Designing a minibinder for a Devosia response regulator

The binder covers a mostly helical patch of a response regulator from Devosia, where exposed hydrophobic side chains lie among charged ones. The target shown may be just one domain of the protein.

Target: MLHGTTVLVIEEEFLIALDIQRMLEALGAGEIFFARSAAEASRQQELWAGAGLAIIDMALQRTAALDLIPQLLGDGVAVVLCSADAALKHARVPQFPNLPVVTKPMAETDLVHAIGKVFSSPV

Starting binder, 88 residues: MSELELVDRMIELLEAMLEYAKAGDAARYREYYEELAKVANEAWANGYVEILDILKALVFSAGMLEIPPPEDLERAIRRAKRLRERLQ

Modelled complex:
Amino acid sequence: MLHGTTVLVIEEEFLIALDIQRMLEALGAGEIFFARSAAEASRQQELWAGAGLAIIDMALQRTAALDLIPQLLGDGVAVVLCSADAALKHARVPQFPNLPVVTKPMAETDLVHAIGKVFSSPV
Amino acid sequence: MSELELVDRMIELLEAMLEYAKAGDAARYREYYEELAKVANEAWANGYVEILDILKALVFSAGMLEIPPPEDLERAIRRAKRLRERLQ
Repeated sequence: MLHGTTVLVIEEEFLIALDIQRMLEALGAGEIFFARSAAEASRQQELWAGAGLAIIDMALQRTAALDLIPQLLGDGVAVVLCSADAALKHARVPQFPNLPVVTKPMAETDLVHAIGKVFSSPV
Repeated sequence: MSELELVDRMIELLEAMLEYAKAGDAARYREYYEELAKVANEAWANGYVEILDILKALVFSAGMLEIPPPEDLERAIRRAKRLRERLQ
């Protein structure tokens, strides 16, 4: 339940980005901004400056994501991570162990659960 | 690829996906879907918005995880063929 929240989606695969958009719109998202990498998103900060949620694909996001994610968290943006790595059995990233990870292809129920977790967690 | 070449490729892939969707051949359907994803990424990189709109309608009706009804693929093919006519 997003209540018109602006969402940043960082994903290089267009069909996956569209599927995420479909799910976010069904959850009541407002504007959805797409970037193909964390570096691209960083160059476009004015476009998504009011975001309340970010969904970030970790497969693309080595160094630039390590910088962007703390910035987003510091600005009060909720962060959900996604990964194509189906063998990610613990569903976490060591650098950000408290952030939920959703595996791709993304089930809507998994996304809803991850969003609920980050919106109910204290900063 | 040019926009016209990309539309030609998209039609070829969608028609194969339609055949396998009707046959219930999920593995073959998914193989062609993966090739369609490459078309989508190239269209996105080049700003071919009409291709992207066709693909958006297809994804929004059924999502990625399920084989769509044949009617959704047929509609996407018709839209793609109309776009091809405009580009020629």

The binder's second and third helices lie over the target's Phe14, Leu15 and Leu18, and the following loop reaches toward Pro105. All structures and binding effects here are computed, not measured. Each candidate mutates the reference, the best binder so far, and is compared with it.

What does Ala40→Pro do in the binder's second helix?

Prediction: The modelled interface deteriorates sharply. Proline still touches the target's Phe14 and Leu15, but binder Trp44, Leu55 and Phe60 each lose a contact. Lacking a backbone NH, proline probably disturbs the helix.

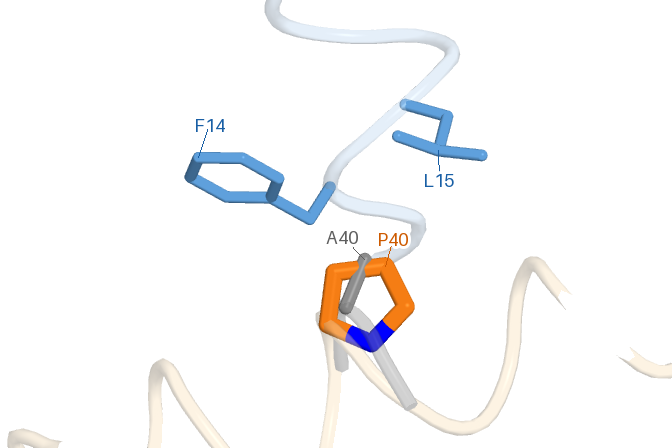
Ala40→Pro beside target Phe14 and Leu15, with the old side chain gray, the new one orange and target residues blue. The close-ups each come from a single predicted structure, whose polar contacts are dashed; the text goes by what most predictions agree on, which may be fewer bonds.

How does Tyr33→Phe + Ala37→Ile + Ala40→Glu + Lys56→Tyr fare?

Prediction: Computed binding drops steeply, and no reliable bound arrangement emerges. The original residues all touch the target's Phe14, Leu15 or Leu18. Enlarging both alanines may crowd this patch, but the mutations cannot be judged separately.

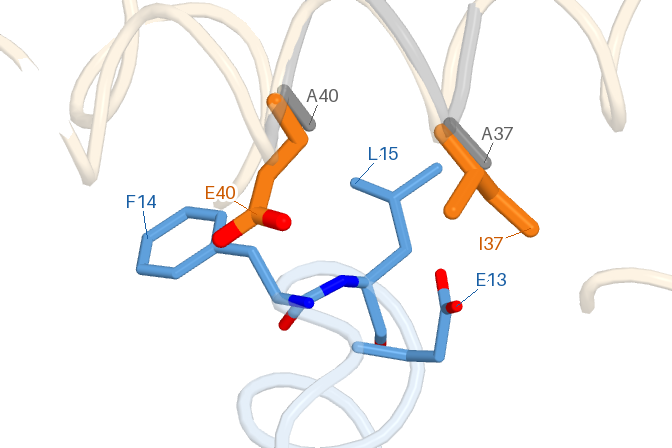
Ala40→Glu and Ala37→Ile, overlaid on the earlier pose, with target Glu13, Phe14 and Leu15.

What follows from Leu36→Ile in the binder?

Prediction: Computed binding holds about level, so leucine stays. Either isomer only grazes the target's Leu15, which may explain why the shape matters little.

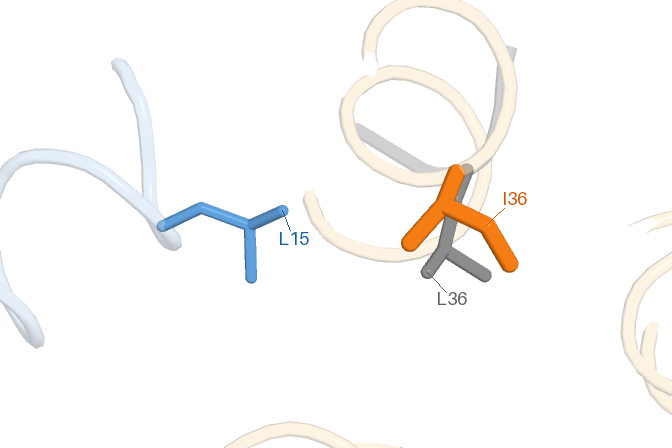
Leu36→Ile near target Leu15.

What about Ala40→Leu?

Prediction: The modelled interface deteriorates badly, leaving no dependable pose. Alanine sits against the target's Phe14 and Leu15. Leucine suits those neighbours chemically, so lack of room is the likely problem.

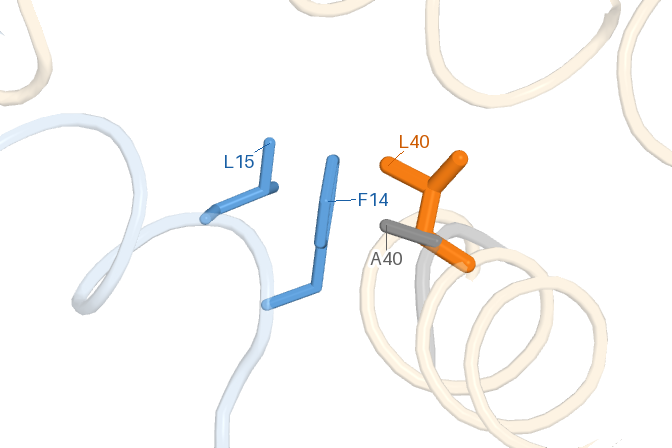
Ala40→Leu with target Phe14 and Leu15.

What does Phe60→Tyr do in the binder's third helix?

Prediction: Predicted binding is stronger, and this candidate becomes the reference. Phenylalanine rests on the target's Leu18, Gln21, Arg22 and Glu25. Tyrosine keeps the packing against the last two and hydrogen-bonds to Gln21 and Glu25, so its hydroxyl seems well suited to this polar edge.

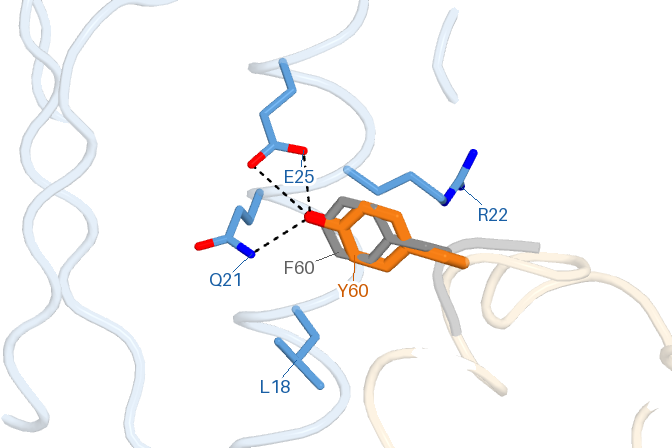
Phe60→Tyr among target Leu18, Gln21, Arg22 and Glu25.

How does the binder's loop respond to Met64→Gln?

Prediction: The modelled interface is about as good as before, and methionine stays. It touches the target's Leu15, Ile16, Asp19 and Pro105. Glutamine keeps the Pro105 contact and hydrogen-bonds to Asp19 through its backbone, perhaps offsetting the lost packing.

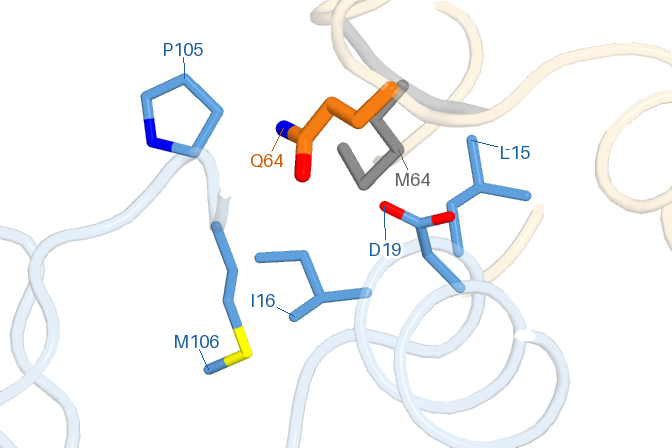
Met64→Gln with target Leu15, Ile16, Asp19, Pro105 and Met106.

What comes of Leu52→Gln in the third helix?

Prediction: Computed binding goes up, and Gln52 enters the reference. Both side chains lie against the target's Phe14, so the contacts do not explain the gain.

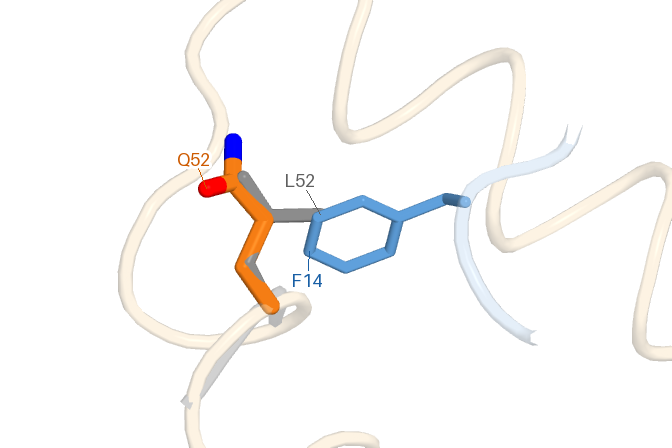
Leu52→Gln beside target Phe14.

How does Tyr33→Arg + Leu55→Val + Lys56→Arg + Val59→Leu compare?

Prediction: Predicted binding is much weaker. Binder positions 33 and 55 lose their packing on the target's Leu15, and position 59 no longer sits firmly on Leu18 and Asp19. Val55 and Arg56 reach the target's Phe14 instead. A poorer fit around the two leucines is plausible, though no single mutation can be blamed.

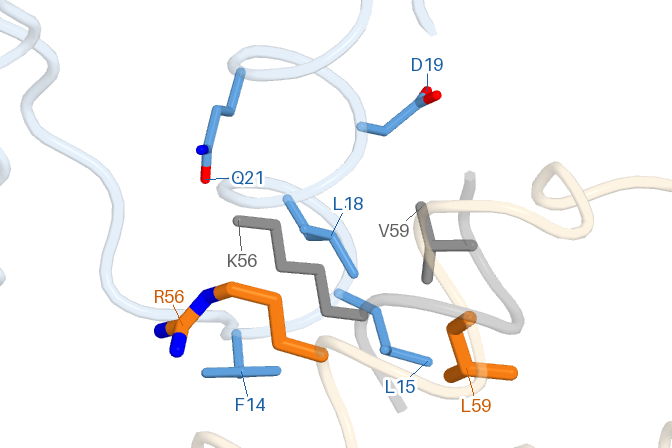
Val59→Leu and Lys56→Arg with target Phe14, Leu15, Leu18, Asp19 and Gln21.

What happens with Tyr33→Trp + Tyr60→Asp + Gly63→His + Met64→Tyr?

Prediction: Computed binding goes down. Trp33 still meets the target's Leu15, His63 gains a hydrogen bond to Arg22, and Tyr64 keeps Asp19 and Pro105 but loses Ile16. Asp60 gives up the tyrosine's hydrogen bonds and puts a negative charge near the target's Glu25. That repulsion may contribute, but it is not tested alone.

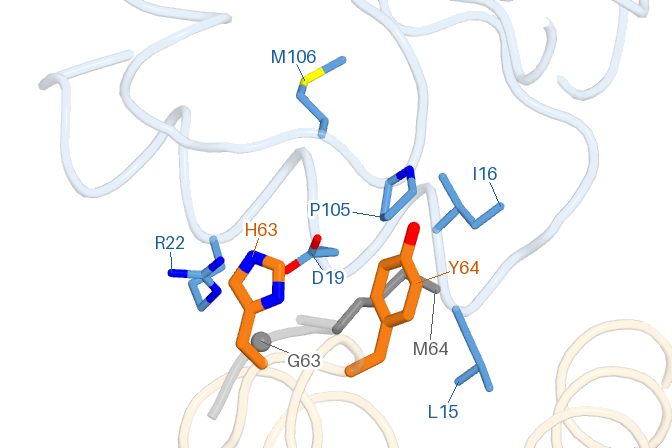
Met64→Tyr and Gly63→His with target Leu15, Ile16, Asp19, Arg22, Pro105 and Met106.

And with Ala27→Val + Tyr60→Phe + Met64→Gln + Leu65→Gln?

Prediction: The modelled interface improves, and all four mutations pass into the reference. Gln64 trades methionine's packing for hydrogen bonds to the target's Asp19 and the backbone of Met106 and Glu108. Phe60 lies on Gln21, Arg22 and Glu25 without tyrosine's hydrogen bonds. Gln65 lets go of the target's Pro105 and Ala107, and position 27 makes no lasting contact before or after. The loop may have found a better seat, but Gln64 alone made little difference earlier, so the credit belongs to the combination.

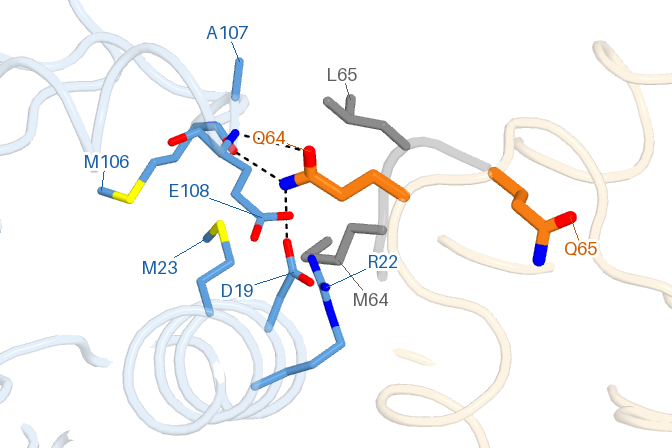
Met64→Gln and Leu65→Gln, with the old binder overlaid on the new pose, near target Asp19, Arg22, Met106 and Glu108.

Where does Leu36→Arg + Asn41→Arg + Ala45→Met + Gln64→Leu lead?

Prediction: Computed binding falls a long way, and the binder shifts on the target. Arg41 forms a salt bridge with the target's Glu13 but loses asparagine's hydrogen bond to the Phe14 backbone. Leu64 exchanges its hydrogen bonds for packing on Leu15, Ile16 and Asp19. Binder positions 36 and 45 remain marginal. The lost bonds may have held the binder in register, though the causes cannot be separated.

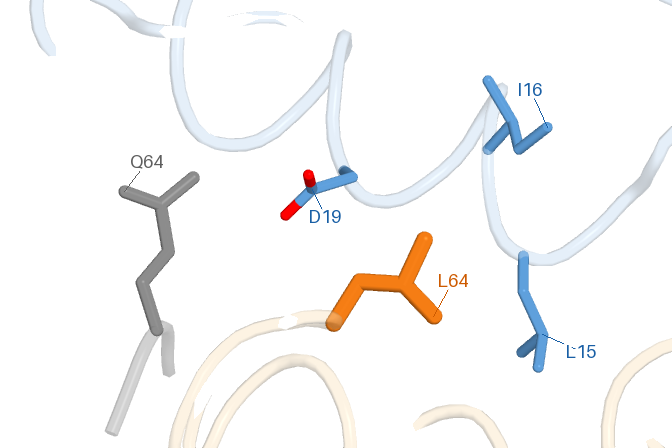
Gln64→Leu, with the old binder overlaid on the new pose, beside target Leu15, Ile16 and Asp19.

What is the effect of Gly63→Ile in the loop?

Prediction: Predicted binding is far weaker. Glycine only brushes the target's Asp19 and Arg22. Isoleucine packs against Asp19, but binder Val59 loses that same contact, Phe60 leaves Glu25, and Gln64 loses its bond to the Met106 backbone. A branched side chain probably forces the loop out of position.

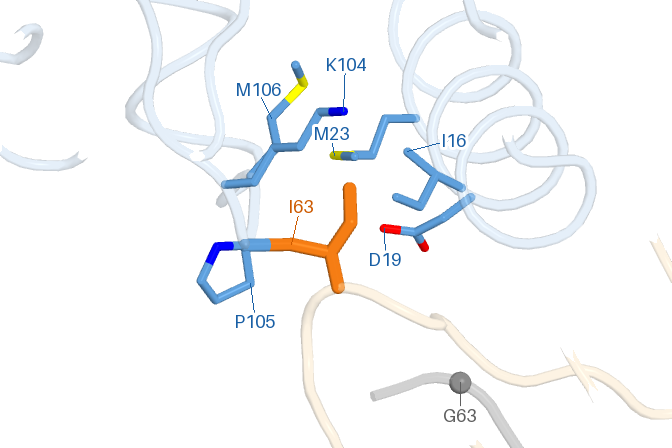
Gly63→Ile, with the old binder overlaid on the new pose, near target Ile16, Asp19, Met23 and Met106.

What does Ala45→Leu bring?

Prediction: Computed binding barely moves, and alanine is retained. Both residues merely skim the target's Arg36, so the extra bulk apparently finds little to hold.

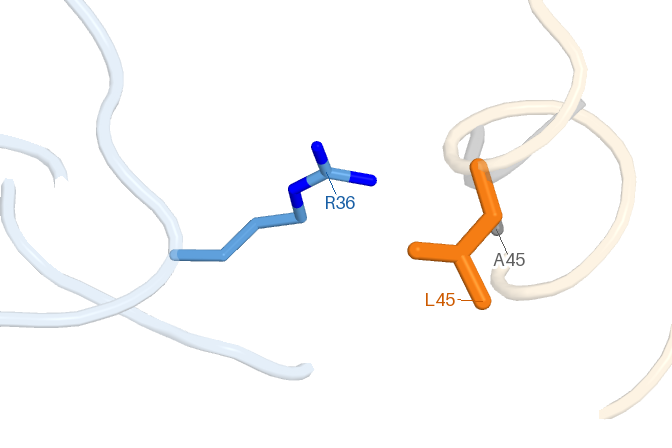
Ala45→Leu near target Arg36.

How does Ala37→Ile fare by itself?

Prediction: The modelled interface deteriorates severely, with no trustworthy pose. Alanine lies against the target's Leu15, and isoleucine, which branches right beside the backbone, may not fit there. This mutation could by itself account for the result of the earlier combination containing it.

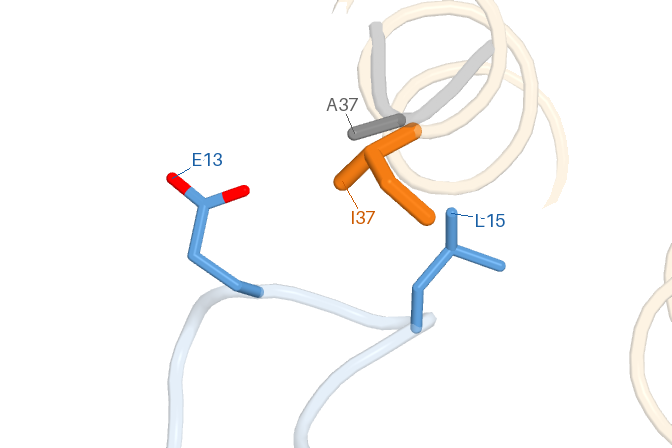
Ala37→Ile, overlaid on the earlier pose, with target Glu13 and Leu15.

What about Tyr33→Glu?

Prediction: Predicted binding is essentially unchanged, and tyrosine remains. Its ring leans on the target's Leu15, which glutamate hardly reaches, so that contact appears dispensable.

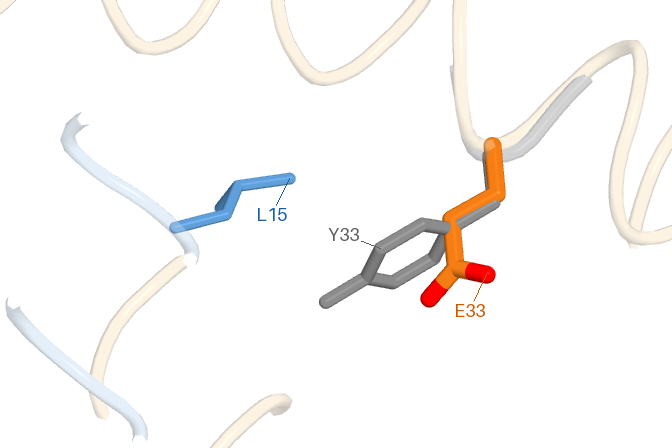
Tyr33→Glu near target Leu15.

What results from Leu55→Lys?

Prediction: Computed binding goes down sharply, and no convincing complex forms. In the reference, this leucine only lightly touches the target's Leu15 and Leu18. Lysine may bury a charge beside them or unsettle the packing of the binder's own helices.

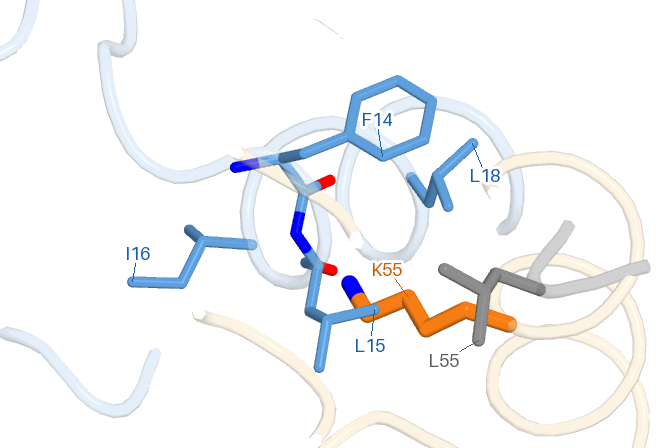
Leu55→Lys, overlaid on the earlier pose, with target Phe14, Leu15, Ile16 and Leu18.

What does Ala37→Gln do?

Prediction: The modelled interface comes out about equal, so alanine stays. Glutamine keeps the contact with the target's Leu15, adds one with Glu13, and hydrogen-bonds to the backbone of Phe14 and Leu15, while binder Asn41 loses its packing on Glu13. Since this longer residue fits, isoleucine's trouble is probably shape more than size.

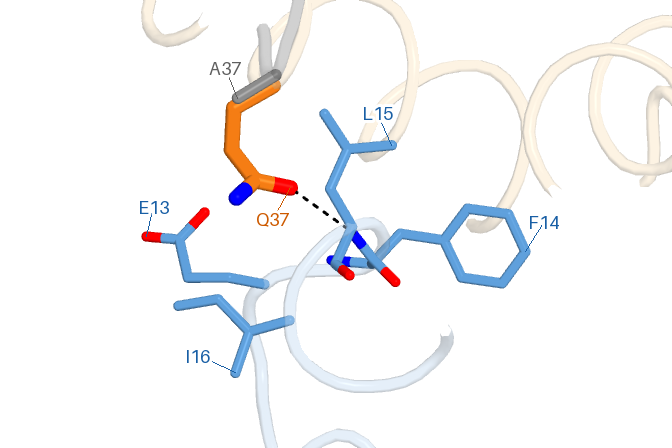
Ala37→Gln with target Glu13, Phe14, Leu15 and Ile16.

The best design overall carries Ala27→Val + Leu52→Gln + Met64→Gln + Leu65→Gln, with position 60 back at phenylalanine. Its predicted binding is much stronger than the starting binder's, and its interface is modelled with confidence.

Final binder: MSELELVDRMIELLEAMLEYAKAGDAVRYREYYEELAKVANEAWANGYVEIQDILKALVFSAGQQEIPPPEDLERAIRRAKRLRERLQ

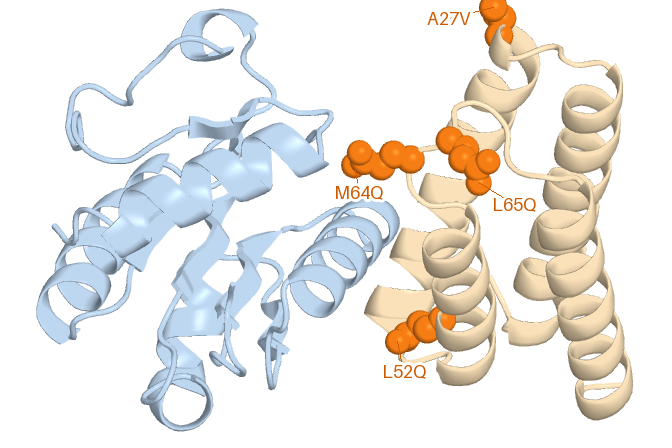
The final complex, with the target pale blue, the binder pale orange and side chains that differ from the start as orange spheres.

For this target, the predictions favor a close fit around its Phe14, Leu15 and Leu18. On the binder, that means alanine at 40, alanine or glutamine at 37, leucine at 55, and glutamine over leucine at 52. Binder Trp44 covers the target's Glu11, Glu12, Phe14 and Arg36, Asn41 bonds to Glu13 and the Phe14 backbone, and Lys56 and Val59 rest on Leu18, although none of these four is varied alone.

Around the target's polar edge, they favor an aromatic ring at binder position 60, with tyrosine ahead in the direct comparison, glycine at 63, and glutamine at 64 together with its accompanying mutations. Binder positions 33, 36 and 45 tolerate the single substitutions tried. The predictions argue against proline or leucine at 40, isoleucine at 37 or 63, lysine at 55 and, less certainly, a negative charge facing the target's Glu25.